# Substitutions in a nanobody directed at a Peniophora DUF6593 protein

Target, a DUF6593 domain-containing protein from an unclassified Peniophora: MRLIFSSDYLTDTVLLDDQNRQIYATTSSTFERHTEVLKFGYEGPSNLATVNFHNWSPDTIVMGGQELEAKAYLGKPSWLSSRRVFTAANGTAYEWNPEAIGNTWTLSFLNGPEVGRSHSRSLGLIGPNKHPPYLEFSDDPRVLGSLDELVVTYVYLRIRQEKQRRNRRNNALQ

Starting binder, a 114-residue nanobody: QVQLVESGGGLVQVGGSLRLSCVVSGSLSYPGLMGWYRQAPGKRREMVADILTAGYALYAGSVKGRFTISRDNAKKTSYLQMNNVKPEDTGVYYCRLLQTKDYWGQGTQVTVSS

A model of the two together, with the target as the first chain:
Amino acid sequence: MRLIFSSDYLTDTVLLDDQNRQIYATTSSTFERHTEVLKFGYEGPSNLATVNFHNWSPDTIVMGGQELEAKAYLGKPSWLSSRRVFTAANGTAYEWNPEAIGNTWTLSFLNGPEVGRSHSRSLGLIGPNKHPPYLEFSDDPRVLGSLDELVVTYVYLRIRQEKQRRNRRNNALQ
Amino acid sequence: QVQLVESGGGLVQVGGSLRLSCVVSGSLSYPGLMGWYRQAPGKRREMVADILTAGYALYAGSVKGRFTISRDNAKKTSYLQMNNVKPEDTGVYYCRLLQTKDYWGQGTQVTVSS
Repeated sequence: MRLIFSSDYLTDTVLLDDQNRQIYATTSSTFERHTEVLKFGYEGPSNLATVNFHNWSPDTIVMGGQELEAKAYLGKPSWLSSRRVFTAANGTAYEWNPEAIGNTWTLSFLNGPEVGRSHSRSLGLIGPNKHPPYLEFSDDPRVLGSLDELVVTYVYLRIRQEKQRRNRRNNALQ
Repeated sequence: QVQLVESGGGLVQVGGSLRLSCVVSGSLSYPGLMGWYRQAPGKRREMVADILTAGYALYAGSVKGRFTISRDNAKKTSYLQMNNVKPEDTGVYYCRLLQTKDYWGQGTQVTVSS
């Protein structure tokens, strides 16, 4: 299964399936302090989650009427790890893994095989054919049953990664 | 208190044009998805168009190429430009703002006459 981004801005995009149907969307406040993740249903979009980023307090995710601390929901296997582990509502445990270089994240079952991956935009200049950015997930029913949370966790992790990279650049310039 | 107020509804001839406006009033800390929805008598409310904060627009198949949604974030306003209207476009048009909370206007009547 693929979810194709309509833009390069993870903070303001639609996610489309292979039939160009709108499945999810994101929209964000000024300075990306709040990102809404929306899910499209028969009667249009609804709020799936709100991701709240903070400078001096823990980030939170509001989903299903509950506010969760992001660190509690997306744990690290060790305090130095860039990996994040969570258990979806269906009981399936996952691990998100960032590549050391670039923007790619891979998804695996916890202690299991890779079941998903992000793909950056290709302009078709070197390597694969031209394509927009997209998420790729296994058709395993456990993965498809977790799709809402996989999208929410991906959006959070990528935006947090971007904010941390920006902060490191700013600190290096001081 | 966030309120959505639609304007610009009324009577329009088949093939004519009409522009709807929706102004968001009250304290709003950030913009969200804005949209236009419509309901004909005896039918469910249906999506007409949605627009993201940065201007990416989505349309129902029945209005694509005829209607245009736009927004002015500084004025907290969305617009629906309705061109080449058909009798099927008759209904009450509702403005929507979707964030963590879901806000709806009271609606404005559009009637397409032959």

The site lay mainly on target β-strands and adjoining loops. It combined nonpolar residues (V14, L38, F40, P45) with polar and acidic ones (D12, T27, H34, E36). Numbering is sequential along each chain and follows no antibody scheme. Nothing was assayed; all structures and effects on binding were computed.

## Round 1: L33E

Binder L33, in CDR1, rested against target L38 and P45. With L33E, predicted binding fell sharply against the reference, the best design so far and here the starting one. No reliable pose emerged, probably because burying a carboxylate against these nonpolar residues is costly.

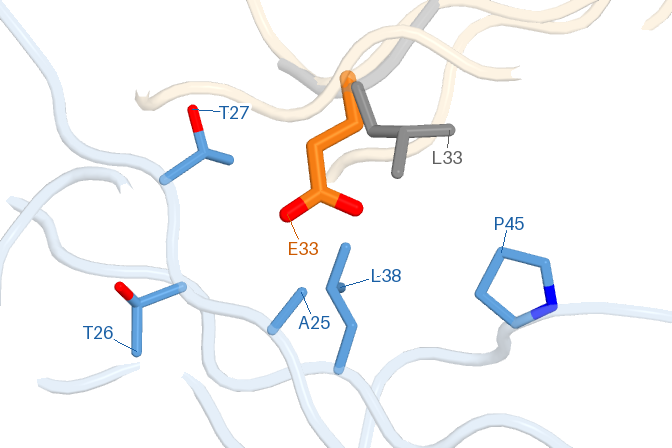
L33E laid onto the earlier pose near target L38 and P45, with the old side chain gray, the new one orange and target residues blue. Dashes in these pictures mark polar contacts in a single prediction; the discussion ignores those that don't recur across predictions.

## Round 2: Q99T

Binder Q99, in CDR3, hydrogen-bonded through its backbone to target N47. When Q99T was applied, binding was predicted to weaken greatly. The variant could not be placed confidently. A backbone bond alone does not explain this, although the side chain may have influenced loop shape.

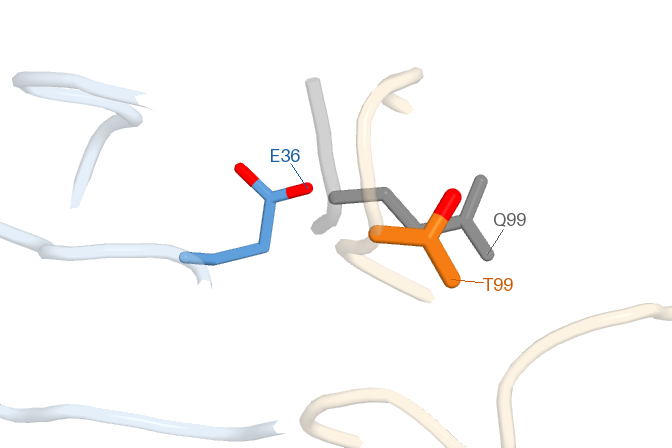
Q99T beside target E36.

## Round 3: L98M/T100R

In CDR3, L98 touched target L38, P45 and S46, while T100 hydrogen-bonded to target T50 and, through its backbone, E36. L98M/T100R ranked far below the reference in predicted binding. Its pose was uncertain, and either longer side chain could have disturbed the fit.

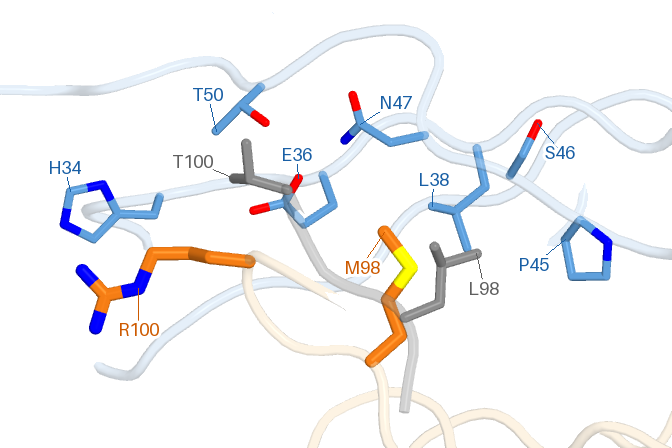
L98M/T100R among target E36, L38, P45 and T50.

## Round 4: Y56L

Binder Y56, in CDR2, lay against target S6 and V14. Y56L raised predicted binding, and the variant became the reference. Leucine only grazed the same residues, so added contact did not explain the gain. Removing the bulky ring may have let the loop settle better.

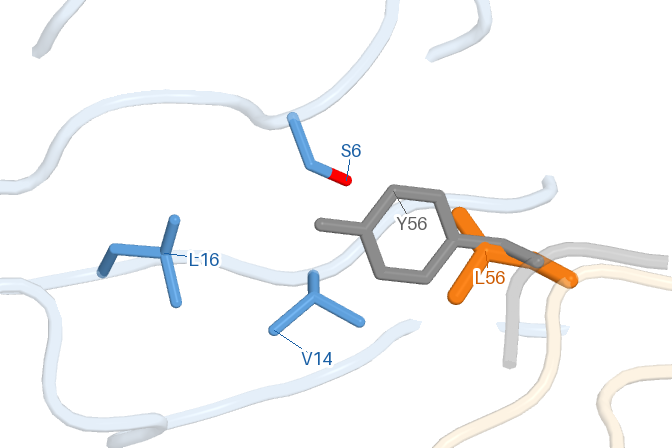
Y56L near target S6, V14 and L16.

## Round 5: Y30R

Binder Y30, in CDR1, contacted target S29, H34 and E36, hydrogen-bonding to the last. With Y30R, the modelled interaction weakened greatly, leaving no dependable pose. Although arginine can pair with glutamate, it apparently could not replace the packing of the aromatic ring.

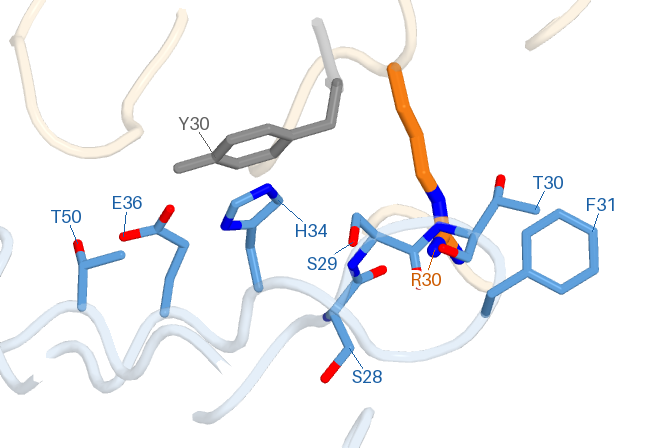
Y30R laid onto the earlier pose beside target S29, H34 and E36.

## Round 6: D50M/T53S

In CDR2, D50 touched target P45, and T53 hydrogen-bonded to target T27 through both backbone and side chain. D50M/T53S was predicted to bind far less well than the reference. The complex was poorly defined, and this round alone could not apportion the loss.

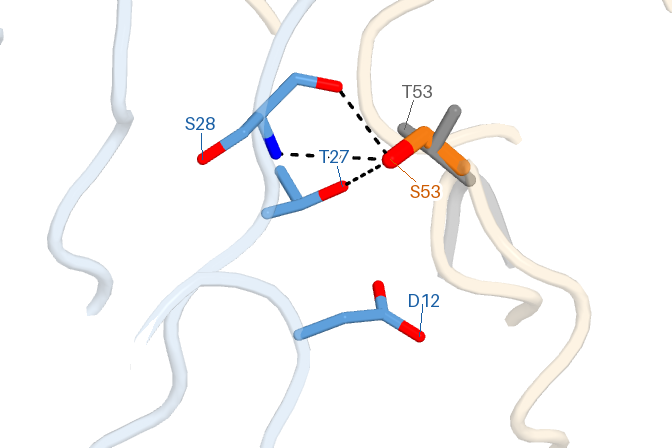
The T53S substitution near target D12, T27 and S28.

## Round 7: R96Y

Binder R96, in CDR3, hydrogen-bonded to the backbone of target P45. R96Y lowered computed binding steeply and gave no trustworthy pose. A rigid phenol probably could not reach the backbone carbonyl as arginine had.

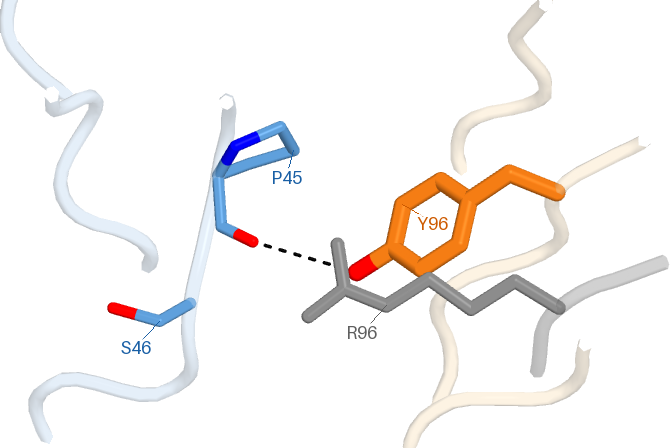
R96Y beside target P45 and S46.

## Round 8: T53N

Binder T53, the hydrogen-bonding partner of target T27, was changed to asparagine. Binding was predicted to strengthen, and T53N joined Y56L in the reference. N53 kept the backbone bond to T27 but traded the side-chain bond for one to the backbone of target S28, against which it also packed. The amide's longer reach plausibly suited this polar stretch.

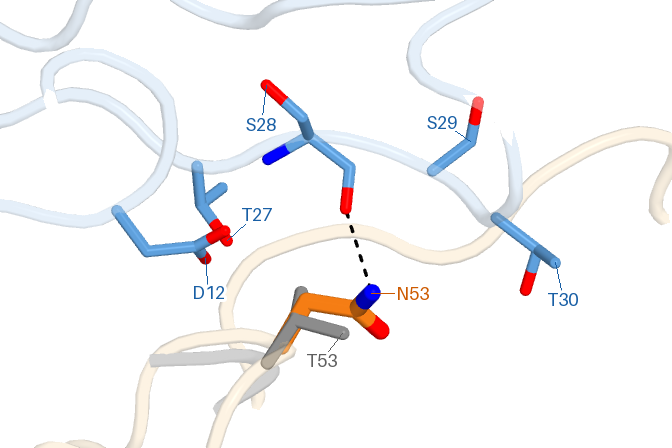
T53N near target D12, T27 and S28.

## Round 9: N53S

N53S shortened the binder residue that now engaged target T27 and S28. The variant ranked far below the reference in predicted binding and lacked a settled pose. Serine may have been too small to support the loop as threonine or asparagine did. It could therefore have sufficed for the loss in round 6, leaving the effect of D50M unknown.

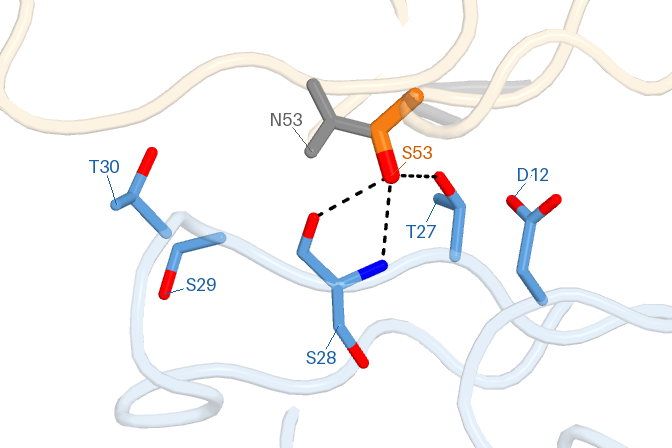
N53S near target T27, S28 and S29.

## Round 10: R96K

R96K kept the positive charge of the binder residue bonded to the backbone of target P45. Predicted binding dropped far below that of the reference, with no reliable placement. Together with R96Y, this suggested a need for arginine's reach and hydrogen-bonding geometry, which charge alone could not meet.

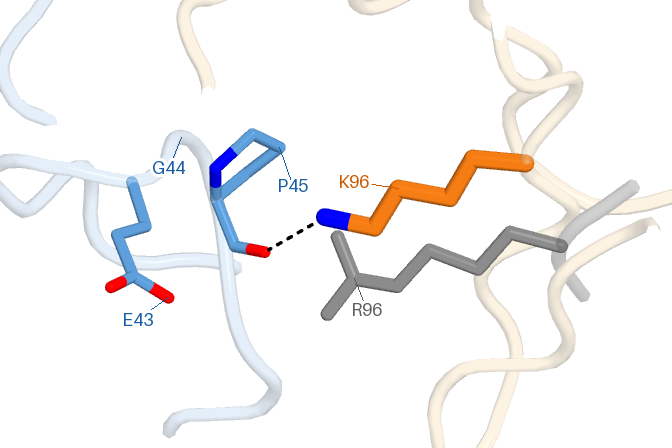
R96K beside target E43, G44 and P45.

## Round 11: P31S/A54K

Binder P31, in CDR1, had no persistent target contact, while A54, in CDR2, touched target D12 and bonded to it through the binder backbone. When P31S/A54K was applied, modelled binding strengthened greatly, and both substitutions entered the reference.

Binder S31 packed against target S28, S29, H34 and E36, hydrogen-bonding to E36 and, through its backbone, T27. K54 retained the D12 contacts and reached target Y9. Binder S29 replaced Y30 against target H34, and binder N53 gained a backbone bond to D12.

Serine supplies a hydroxyl and a backbone NH that proline lacks, while lysine may have complemented the acidic D12. Neither substitution was tried alone, so the gain belonged to the pair.

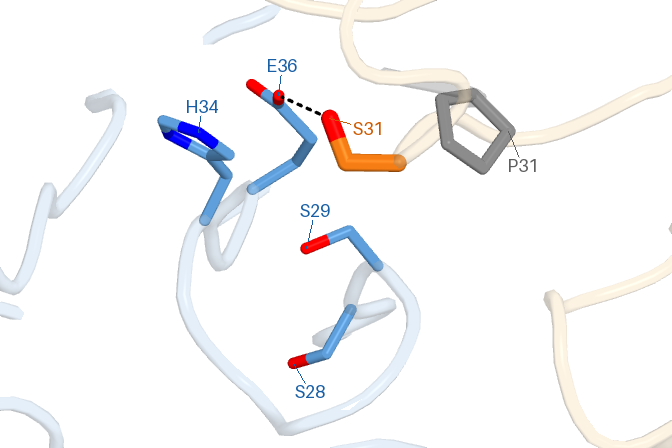
The P31S substitution among target S28, S29, H34 and E36.

## Round 12: Q99K

Binder Q99 now lay against target E36 while keeping its backbone bond to N47. Q99K ranked below the reference in predicted binding. Lysine preserved both contacts, but binder S29 lost target H34, and binder S31 lost target T27 and S28. As with threonine, the cost may have been indirect, through loop positioning.

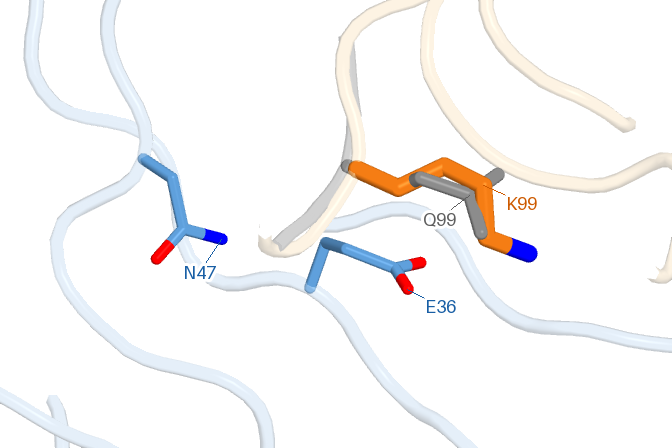
Q99K beside target E36 and N47.

## Round 13: L52V

Binder L52, in CDR2, sat against target D12, T13 and T27. L52V reduced predicted binding sharply. Valine lost T13, and although binder L56 gained target T13 and V14, CDR1 lost packing against target S28 and H34. The shorter, β-branched side chain probably fitted differently enough to shift neighbouring loops.

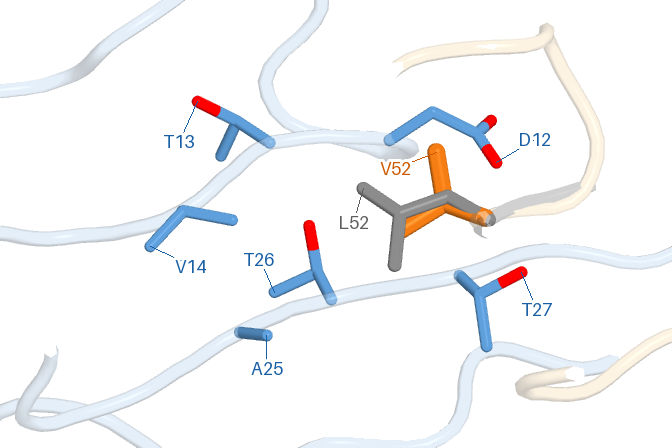
L52V near target D12, T13 and T27.

## Round 14: L98M

L98M was tried alone, at the binder position covering target L38, P45 and S46. The computed interaction weakened greatly. Methionine kept these partners and added N47, while binder D50 and L56 gained contacts with target P45 and T13, respectively. However, binder S29 lost target H34, and S31 lost target T27 and S28. Accommodating methionine may thus have displaced CDR1.

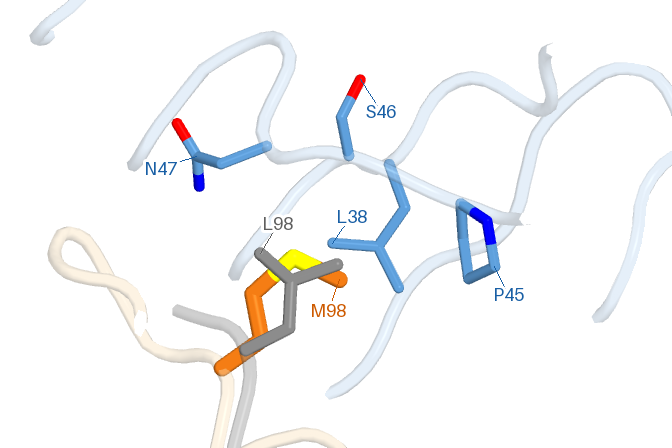
L98M among target L38, P45, S46 and N47.

## Round 15: L52Y/T100L

Binder L52 touched target D12, T13 and T27, and binder T100 bonded to target E36 and T50. L52Y/T100L ranked far below the reference in modelled binding, and its pose was unresolved. Tyrosine may have crowded position 52, and leucine at 100 lacked a hydroxyl for bonding to T50, but these effects could not be separated.

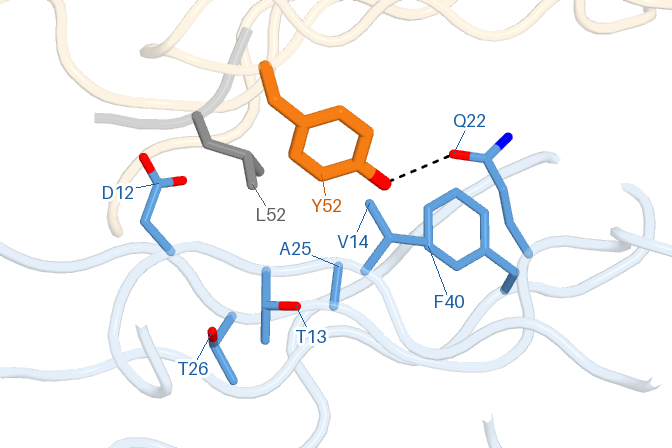
The L52Y substitution near target D12, T13, V14 and F40.

## Round 16: G32Q

Binder G32, in CDR1, only brushed target T27 and E36. G32Q lowered predicted binding relative to the reference. Glutamine packed against E36, binder Y30 gained target S29 and H34, and binder M47 reached target P45. Yet binder S29 lost H34, and S31 lost target T27 and S28, suggesting that the added side chain rearranged the loop unfavorably.

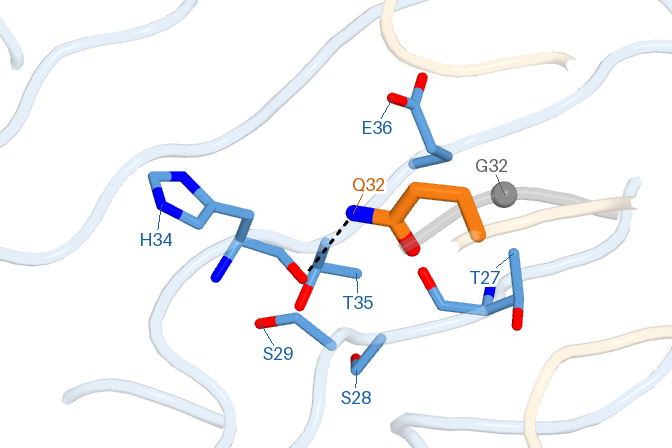
G32Q near target T27, H34 and E36.

## Round 17: L52I

L52I changed the branching, but not the size, of the binder residue against target D12, T13 and T27. Binding was predicted to weaken greatly. Isoleucine retained these partners, but binder S29 and S31 lost target H34, and S31 no longer packed against target E36. As with valine, leucine's particular shape seemed to matter for seating CDR1.

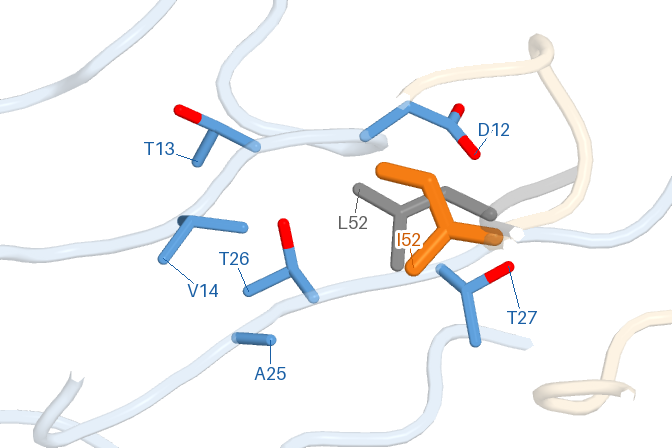
L52I near target D12, T13 and T27.

## The final design: P31S/T53N/A54K/Y56L

The best design was that of round 11, which ranked far above the start in predicted binding and had a confidently modelled interface.

Final sequence: QVQLVESGGGLVQVGGSLRLSCVVSGSLSYSGLMGWYRQAPGKRREMVADILNKGLALYAGSVKGRFTISRDNAKKTSYLQMNNVKPEDTGVYYCRLLQTKDYWGQGTQVTVSS

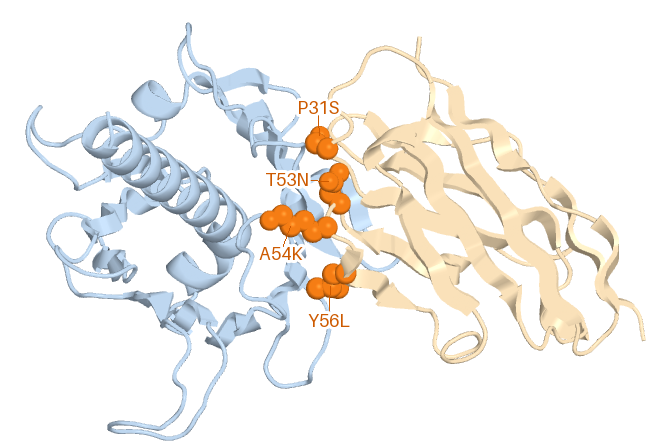
The final complex, with the target pale blue, the binder pale orange and side chains differing from the start as orange spheres.

## What the predictions favored

Along the polar surface formed by target D12, T27, S28 and E36, the predictions favored hydrogen bonding from CDR1 and CDR2, much of it through the binder backbone. Asparagine was preferred at 53, as was the pairing of serine at 31 with lysine at 54, and glycine outperformed glutamine at 32.

Binder leucines supplied much of the packing: L33 and L98 against target L38 and P45, L52 against target D12, T13 and T27, and L58, which was never varied, against target V14, Q22 and F40. At 56, a lightly touching leucine was preferred to tyrosine. In CDR3, R96, Q99 and T100 supplied hydrogen bonds, with arginine and glutamine favored over the replacements tried; T100 was never changed alone.

The predictions argued against an acid at binder position 33, arginine at 30 and serine at 53, and even against the conservative L52V, L52I, R96K and L98M. Extra contacts elsewhere did not improve predicted binding when the contacts around binder S31 were eroded.